An aspartate in an exposed loop, with a phenylalanine and a methionine close by, gives this binding site its character: a negative charge set among greasy neighbours. It belongs to plethodontid modulating factor, a protein from the salamander subfamily Plethodontinae, and the binder is a nanobody, a single antibody domain that grips mainly through three loops called CDR1, CDR2 and CDR3. Every structure and outcome described here was calculated, not measured, and would need experiments to confirm it.

The target sequence: MRSTALLIVLVALFSTGEALRCYELDGTIVECEPGNDDICMYFNDGAEEFRRCGMRGECEDIDAIMKTDSTTFQCCSDDLCNA

The starting nanobody: QVQLVESGGGSVQPGGSLRLSCVVSGYSISNFYMGWFRQVPGKGLEWVSGINGRNGNTYYADSVKGRFTISQDNAKNTVYLQMNSLKPEDTAMYYCAALRIHRYDYSIDLYWGKGTQVTVSS

Structure prediction before any mutation:
């Protein structure tokens, strides 16, 4: 392994702040990218099902129009919270 | 692009009926979550009713259950709100809204109409 590659890994390990991580539907864990990293989302209305990273505005939009109970739609901001 | 146009508002006496229409252009309502909202000036927006365009399931606020019926006509790309047994407290500007969840990346878009006035007074 090159010294440059080791330094990059070490800097990443000591970075300040935690990037939010979320599950995808297949169980894959993703690190949310800037601009899509406010919340983790789970959605299931029987016709569509998904898990992903997202933004708070999306959660507000879904909540406003669907008025579904929490078992159909969840937004959460803790790491890996959308299991 | 996507546009929502409400119509069917007006003035009626208590106990009367009105049917609101929301004509959608630019996308099929069978792929939207559609809702009706209402607002009295100086008050917050109140959710009234919703329909899942994909499966036809319908939902109602407690204040309108048994009096209002939401429905859709896919051939006309139109969502309706049949309002029966109208009360003075149903007086408001009524808006339709559409939530699109994109199939492959599940991104979210929300569209609003401009509103139609309903006035219930003796």
């Amino acid at each position: 392994m090159r010294s440059t590659a080791l330094l990059i890994v070490l800097v990443a390990l000591f970075s300040t702040g935690e990037a939010l991580r979320c599950y995808e539907l297949d169980g894959t864990i993703v690190e949310c990218e800037p601009g899509n990293d406010d919340i983790c989302m789970y959605f299931n209305d029987g016709a569509e099902e998904f898990r992903r990273c997202g933004m708070r505005g999306e959660c507000e939009d879904i909540d406003a129009i669907m008025k579904t109970d929490s078992t159909t739609f969840q937004c959460c901001s803790d790491d890996l919270c959308n299991a | 692009q996507v546009q929502l146009v409400e119509s069917g508002g007006g003035s009626v006496q208590p106990g009367g009926s009105l049917r609101l229409s929301c004509v959608v252009s630019g996308y099929s309502i069978s792929n939207f979550y559609m809702g009706w909202f209402r607002q009295v000036p100086g008050k917050g927006l109140e959710w009234v009713s919703g329909i899942n365009g994909r499966n036809g399931n319908t939902y109602y606020a407690d204040s309108v259950k048994g009096r209002f019926t939401i429905s859709q006509d896919n051939a006309k790309n139109t969502v309706y709100l049949q309002m029966n047994s109208l009360k003075p407290e149903d007086t408001a500007m009524y808006y339709c809204a559409a939530l699109r969840i994109h199939r492959y990346d599940y991104s979210i878009d929300l569209y609003w109409g401009k509103g139609t006035q309903v006035t219930v007074s003796s």

Residue numbers simply count along each chain as shown, rather than following an antibody numbering scheme. The aspartate is the target's D45, and its neighbours are F43 and M66. In the starting model, the binder's Y33, in CDR1, packed against all three and hydrogen-bonded to D45. From CDR3, I101 lay on the target's F43 and F50, Y106 covered F50 and made a backbone hydrogen bond to R52, and I108 and L110 reached E58, D61, I62 and I65, with L99 beside them. Two framework residues, F37 and W47, completed the contact surface against A64, I65 and K67.

The first variant carried S to L at position 107, in CDR3. S107 was a small polar residue lying only lightly against the target's R52 and E58. In the S107L variant, predicted recognition of the target was poorer than in the starting design, which stayed the best design so far. L107 had only a slight contact with E58, and nearby Y106 lost its contacts with F50 and R52. A greasy side chain probably gained little beside a charged glutamate.

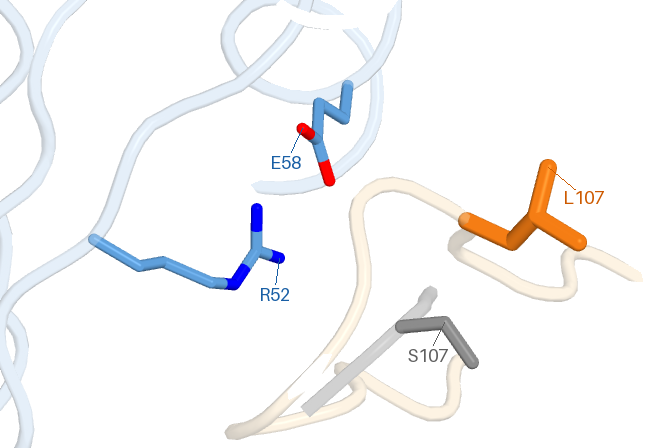
The S107L substitution near target residues R52 and E58, with the old side chain in gray, the new one in orange and the target's residues in blue. Here and below, any dashes link polar atoms that lie close in one sampled model; some don't hold up in repeat predictions, and the text doesn't count them.

The same position then received a smaller greasy residue, S to V at position 107, again replacing the light contacts with R52 and E58. Once S107V was introduced, the modelled interaction between binder and target weakened, and S107 was kept. The model gave no reliable placement for this variant, so its contacts can't explain the result.

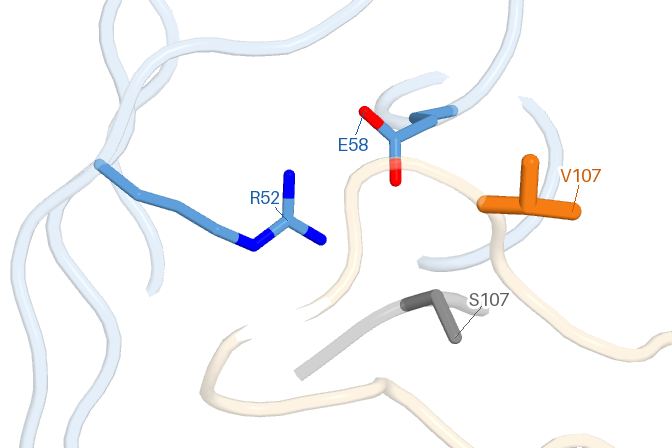
The S107V substitution near target residues R52 and E58.

Next came Y to R at position 33, in CDR1, where Y33 packed on F43, D45 and M66 and hydrogen-bonded to D45. With Y33R, the design was likely a better binder than the best design so far, by prediction, and R33 was carried forward. R33 formed a salt bridge, a pairing of opposite charges, with D45 and still packed on M66, though it gave up F43. The binder's N55 also gained a hydrogen bond to the backbone of D45. The positive charge probably suited the aspartate better than tyrosine's neutral ring did.

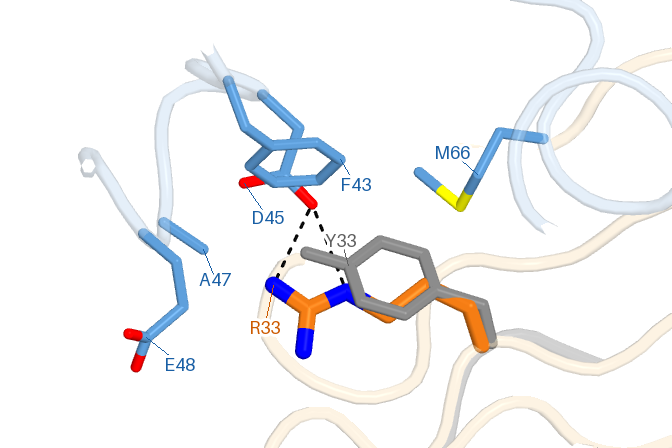
The Y33R substitution near target residues F43, D45, A47, E48 and M66.

Two substitutions followed together: G to Y at position 35, in CDR1, and Y to D at position 106, in CDR3. G35 only brushed I65, while Y106 packed on F50 and made its backbone hydrogen bond to R52. In the variant with both, predicted recognition of the target was much poorer than in the best design so far, and neither was kept. D106 held on to both of the old contacts, but Y35 met only T71, lightly, and the whole binder shifted: R33 moved from M66 to E48, and W47 from K67 to T68. A bulky ring in place of glycine may have forced the shift, but the pair can't be separated.

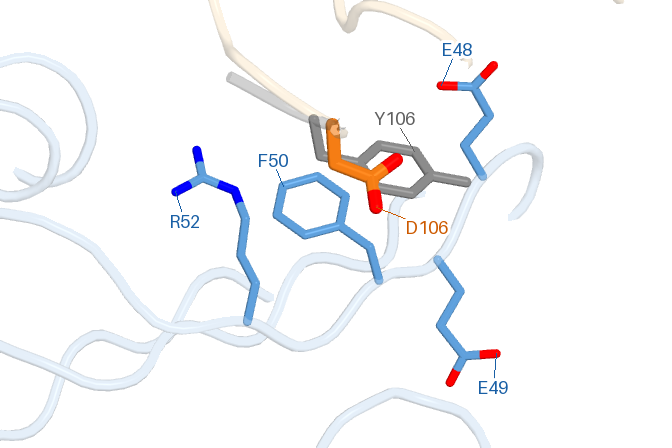
The Y106D substitution near target residues E48, E49, F50 and R52.

Position 33 was then changed from R to L, replacing the residue that bridged D45 and packed on M66. Once R33L was introduced, the predicted interaction weakened, and R33 stayed. L33 packed on F43 and M66 but made no contact with D45. The binder's R54 picked up a salt bridge to that aspartate instead, evidently without making good the loss. The likely reason is that leucine has no charge to offer D45.

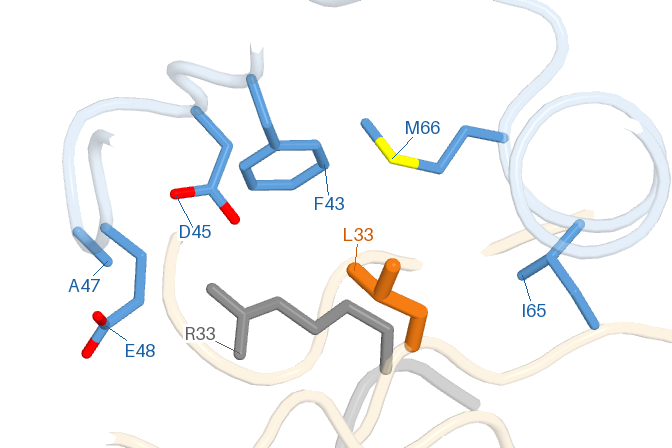
The R33L substitution near target residues F43, D45, A47, E48, I65 and M66.

In CDR2, the next substitution was R to A at position 54. R54 packed on A47 and formed a salt bridge with E48. With R54A, the design was modelled as likely on par with the best design so far, which was left unchanged. A54 kept just a faint contact with A47, while Y59 came to rest on T68. The bridge to E48 probably contributed little overall to the predicted binding.

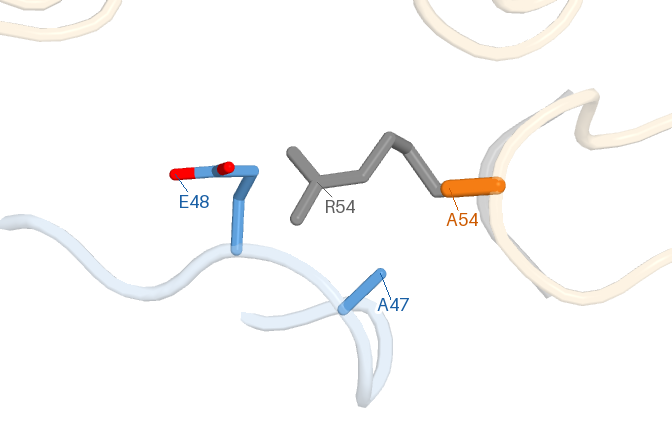
The R54A substitution near target residues A47 and E48.

Two histidines came in together: R to H at position 33, in place of the D45 salt bridge and the packing on M66, and I to H at position 108, in CDR3, where isoleucine packed on E58 and I62. In this double variant, predicted recognition of the target was poorer than in the best design so far, and both changes were dropped. H33 hydrogen-bonded to D45 and still packed on M66. H108 hydrogen-bonded to D61 but lost I62. The binder shifted, and Y106 let go of F50 and R52. Histidine is often uncharged near neutral pH, so it may be a weaker partner for D45 than arginine, but the two changes were not tested apart.

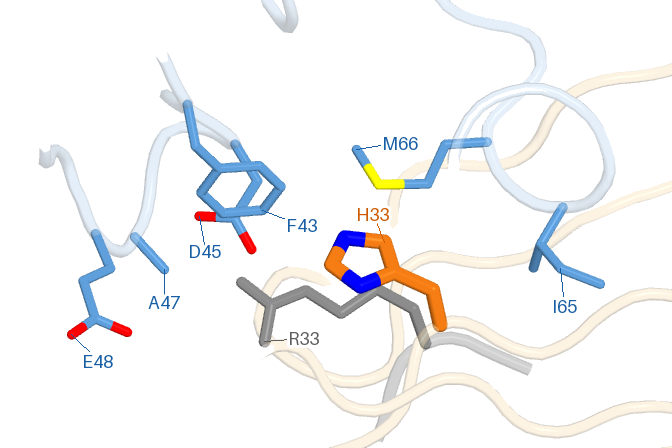
The R33H substitution near target residues F43, D45, A47, E48, I65 and M66.

Another pair joined R to K at position 33 with S to N at position 107. R33 again bridged D45 and packed on M66, while S107 lay lightly against R52. Once both were introduced, the predicted interaction between binder and target weakened greatly, and the best design so far stood. K33 kept the salt bridge to D45 and packed on F43 and M66, and N107 stayed lightly against R52. The one listed loss was I108's contact with E58. These contacts don't account for so large a drop, and the blame can't be assigned to either change.

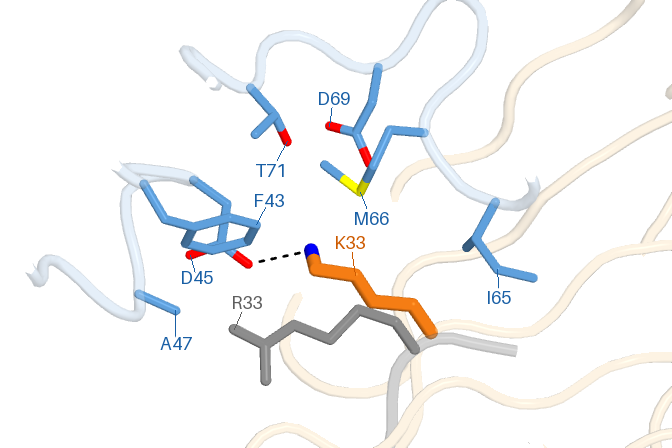
The R33K substitution near target residues F43, D45, A47, I65, M66, D69 and T71.

Position 107 was next changed alone, from S to E, again starting from a light contact with R52. With S107E, the design was likely a much poorer binder than the best design so far, by prediction, and serine was retained. E107 sat lightly near E58, and Y106 lost its packing on F50, despite new contacts from Y59 to T68 and from I101 to I62. Two negative charges placed near each other would be expected to repel.

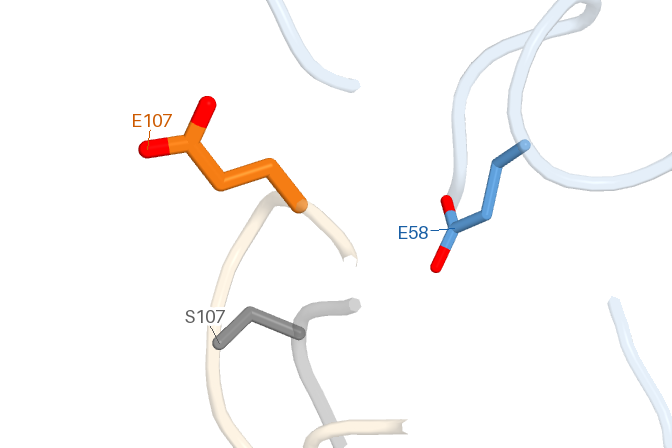
The S107E substitution near target residue E58, with the old binder laid onto the new pose.

R to A at position 54 returned, this time with M to F at position 34, in CDR1. M34 only grazed I65; R54 packed on A47 and bridged E48. In this double variant, predicted recognition of the target was better than in the best design so far, and both F34 and A54 were carried forward. F34 still only grazed I65, and A54 did the same with A47. Elsewhere, Y59 packed on T68 and L99 on D61, while I101 lost F50. Since R54A alone had made little difference, M34F probably mattered, on its own or in combination, but it was never tested alone and the contacts don't show how it helped.

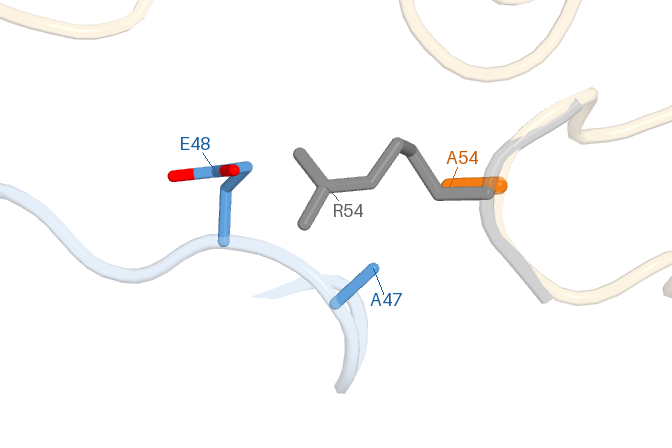
The R54A substitution near target residues A47 and E48.

The following substitution was Y to K at position 59, at the edge of CDR2, where Y59 packed on T68. Once Y59K was introduced, the predicted interaction between binder and target strengthened, and K59 was carried forward. Its side chain hydrogen-bonded to the backbone of M66 and K67, and W47 gained a hydrogen bond to the backbone of I65. Lysine's long, polar-tipped side chain probably suited this stretch of exposed backbone.

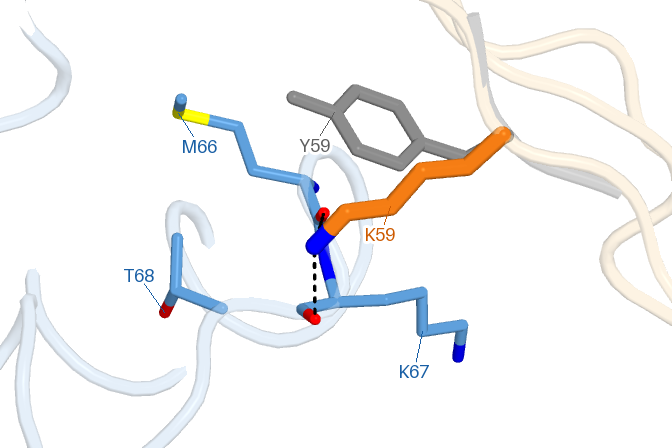
The Y59K substitution near target residues M66, K67 and T68.

In CDR3, Y was changed to S at position 106, where tyrosine packed on F50 and made a backbone hydrogen bond to R52. With Y106S, the design was modelled as likely on par with the best design so far, and Y106 remained. S106 kept both contacts despite its much smaller side chain. The bond to R52 comes from the binder's backbone, which may be why the swap cost so little.

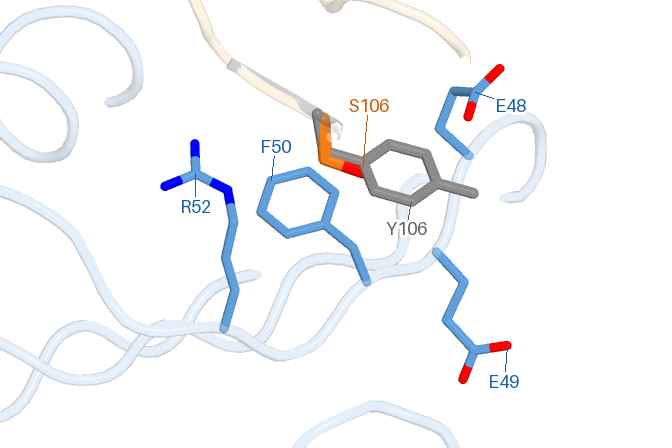
The Y106S substitution near target residues E48, E49, F50 and R52.

Position 106 was changed again, from Y to R, together with L to P at position 110, where leucine packed on D61 and I65. In this double variant, predicted recognition of the target was about equal to that of the best design so far, which was unchanged. R106 kept the backbone bond to R52 but lost F50; P110 kept D61 but lost I65. A97 took up packing on I65, K59 on K67 and I101 on E48, and these gains may have offset the losses.

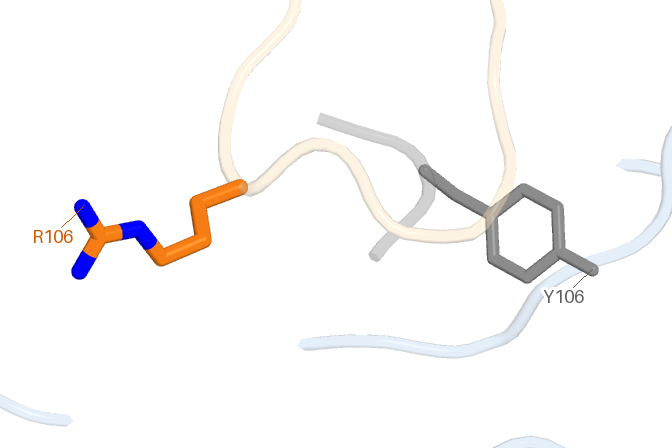
The Y106R substitution, with the old binder laid onto the new pose and no target residue close enough to be drawn.

Position 54 then went from A to Y, starting from a faint touch on A47. Once A54Y was introduced, the predicted interaction weakened, and A54 stayed. Y54 packed fully on A47, so the variant looked worse despite gaining contact. Nothing in the contacts explains this.

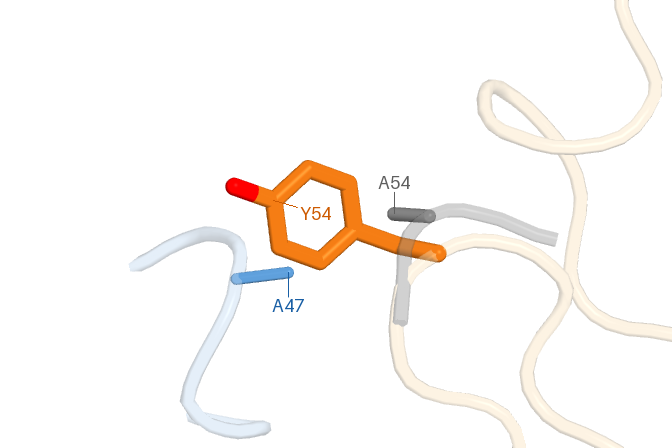
The A54Y substitution near target residue A47.

At position 110, L was replaced by H, with leucine's packing on D61 and I65 at stake. With L110H, the design was likely a poorer binder than the best design so far, by prediction, and L110 was kept. H110 packed on D61 and hydrogen-bonded to it, but no longer touched I65. A polar ring is probably a poor replacement for a greasy side chain beside isoleucine.

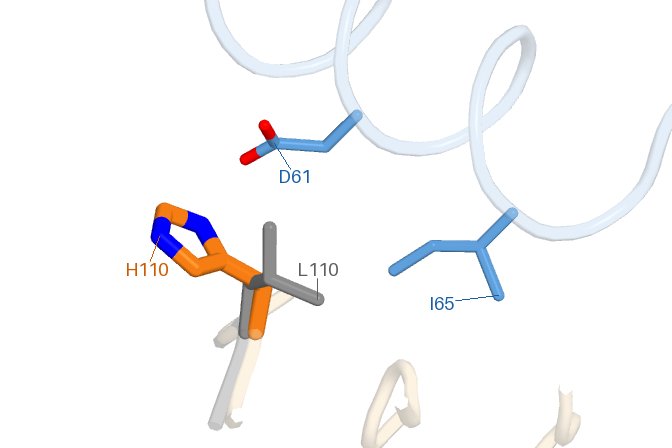
The L110H substitution near target residues D61 and I65.

I to M at position 101, in CDR3, came next, where isoleucine packed on F43. In the I101M variant, predicted recognition of the target was about equal to that of the best design so far, and I101 remained. M101 packed on F43 just as before, and Y106 gained a hydrogen bond to E48. Both side chains are greasy and similar in size, which fits the small effect.

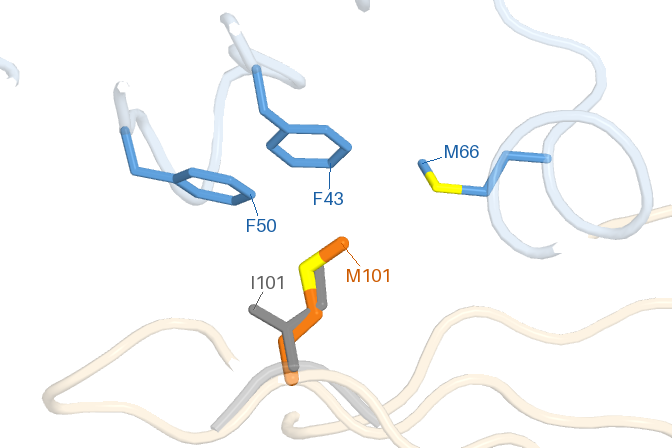
The I101M substitution near target residues F43, F50 and M66.

Position 33 was changed once more, from R to I, again removing the residue that bridged D45 and packed on M66. Once R33I was introduced, the predicted interaction weakened greatly, and arginine stayed. I33 packed on I65 and M66 but left D45 without its charged partner. F37 gained A64 and I101 gained F50, while L99 lost D61. As with leucine, the missing positive charge is the likeliest reason.

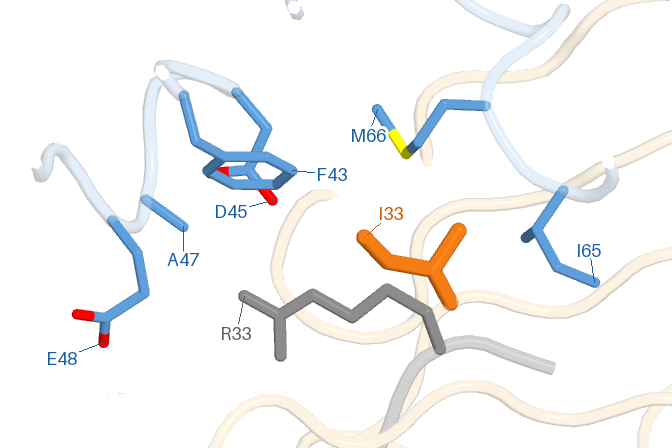
The R33I substitution near target residues F43, D45, A47, E48, I65 and M66.

That was the last variant. The best design overall carried Y33R, M34F, R54A and Y59K, and it was predicted to bind far better than the starting nanobody. Its sequence: QVQLVESGGGSVQPGGSLRLSCVVSGYSISNFRFGWFRQVPGKGLEWVSGINGANGNTKYADSVKGRFTISQDNAKNTVYLQMNSLKPEDTAMYYCAALRIHRYDYSIDLYWGKGTQVTVSS

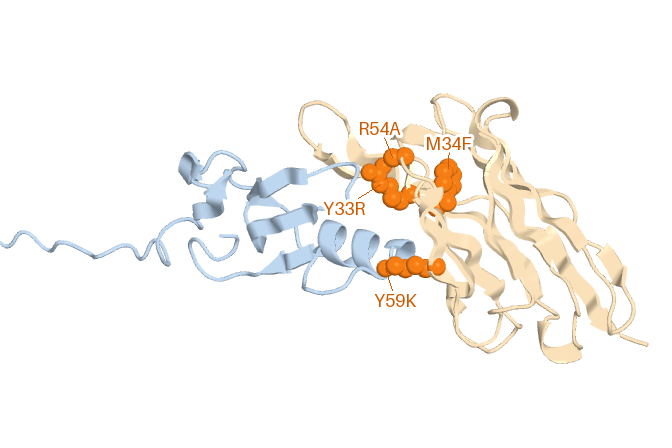
The whole final complex, with the target in pale blue, the binder in pale orange and the side chains that differ from the start shown as orange spheres.

What the predictions favor, above all, is a positive charge facing D45. Arginine at position 33 did better than tyrosine, leucine or isoleucine, each compared with it directly. Histidine and lysine also fell short, but only alongside other changes, so they are less clearly ruled out. Around the same aspartate, the final model has N52 and N55 adding hydrogen bonds, the latter to its backbone.

A second favored feature is a long side chain with a polar tip at position 59, where lysine reaches the backbone of M66 and K67. W47 supports this edge through K67 and the backbone of I65.

CDR3 supplies the greasy part of the grip. L99 and L110 pack on D61 and I65, I108 on I62, and I101 on F43. Methionine served about as well at position 101, but histidine at 110 looked worse. Proline at 110 was tolerated only together with a change at 106. Position 106 itself appeared forgiving, since serine matched tyrosine, with the backbone bond to R52 kept in both.

The predictions also suggest what to avoid. At position 107, leucine, valine and especially glutamate, which faces the target's E58, all did worse than small, polar serine. At position 54, alanine matched arginine in one background, while bulky tyrosine looked worse in a later one. Phenylalanine at 34 is worth keeping, though its benefit was seen only together with R54A. Tyrosine at 35 is best treated with caution, as its one trial included a second change. More contact did not always mean a better prediction: here, suitable charge and size at each position seemed to matter more.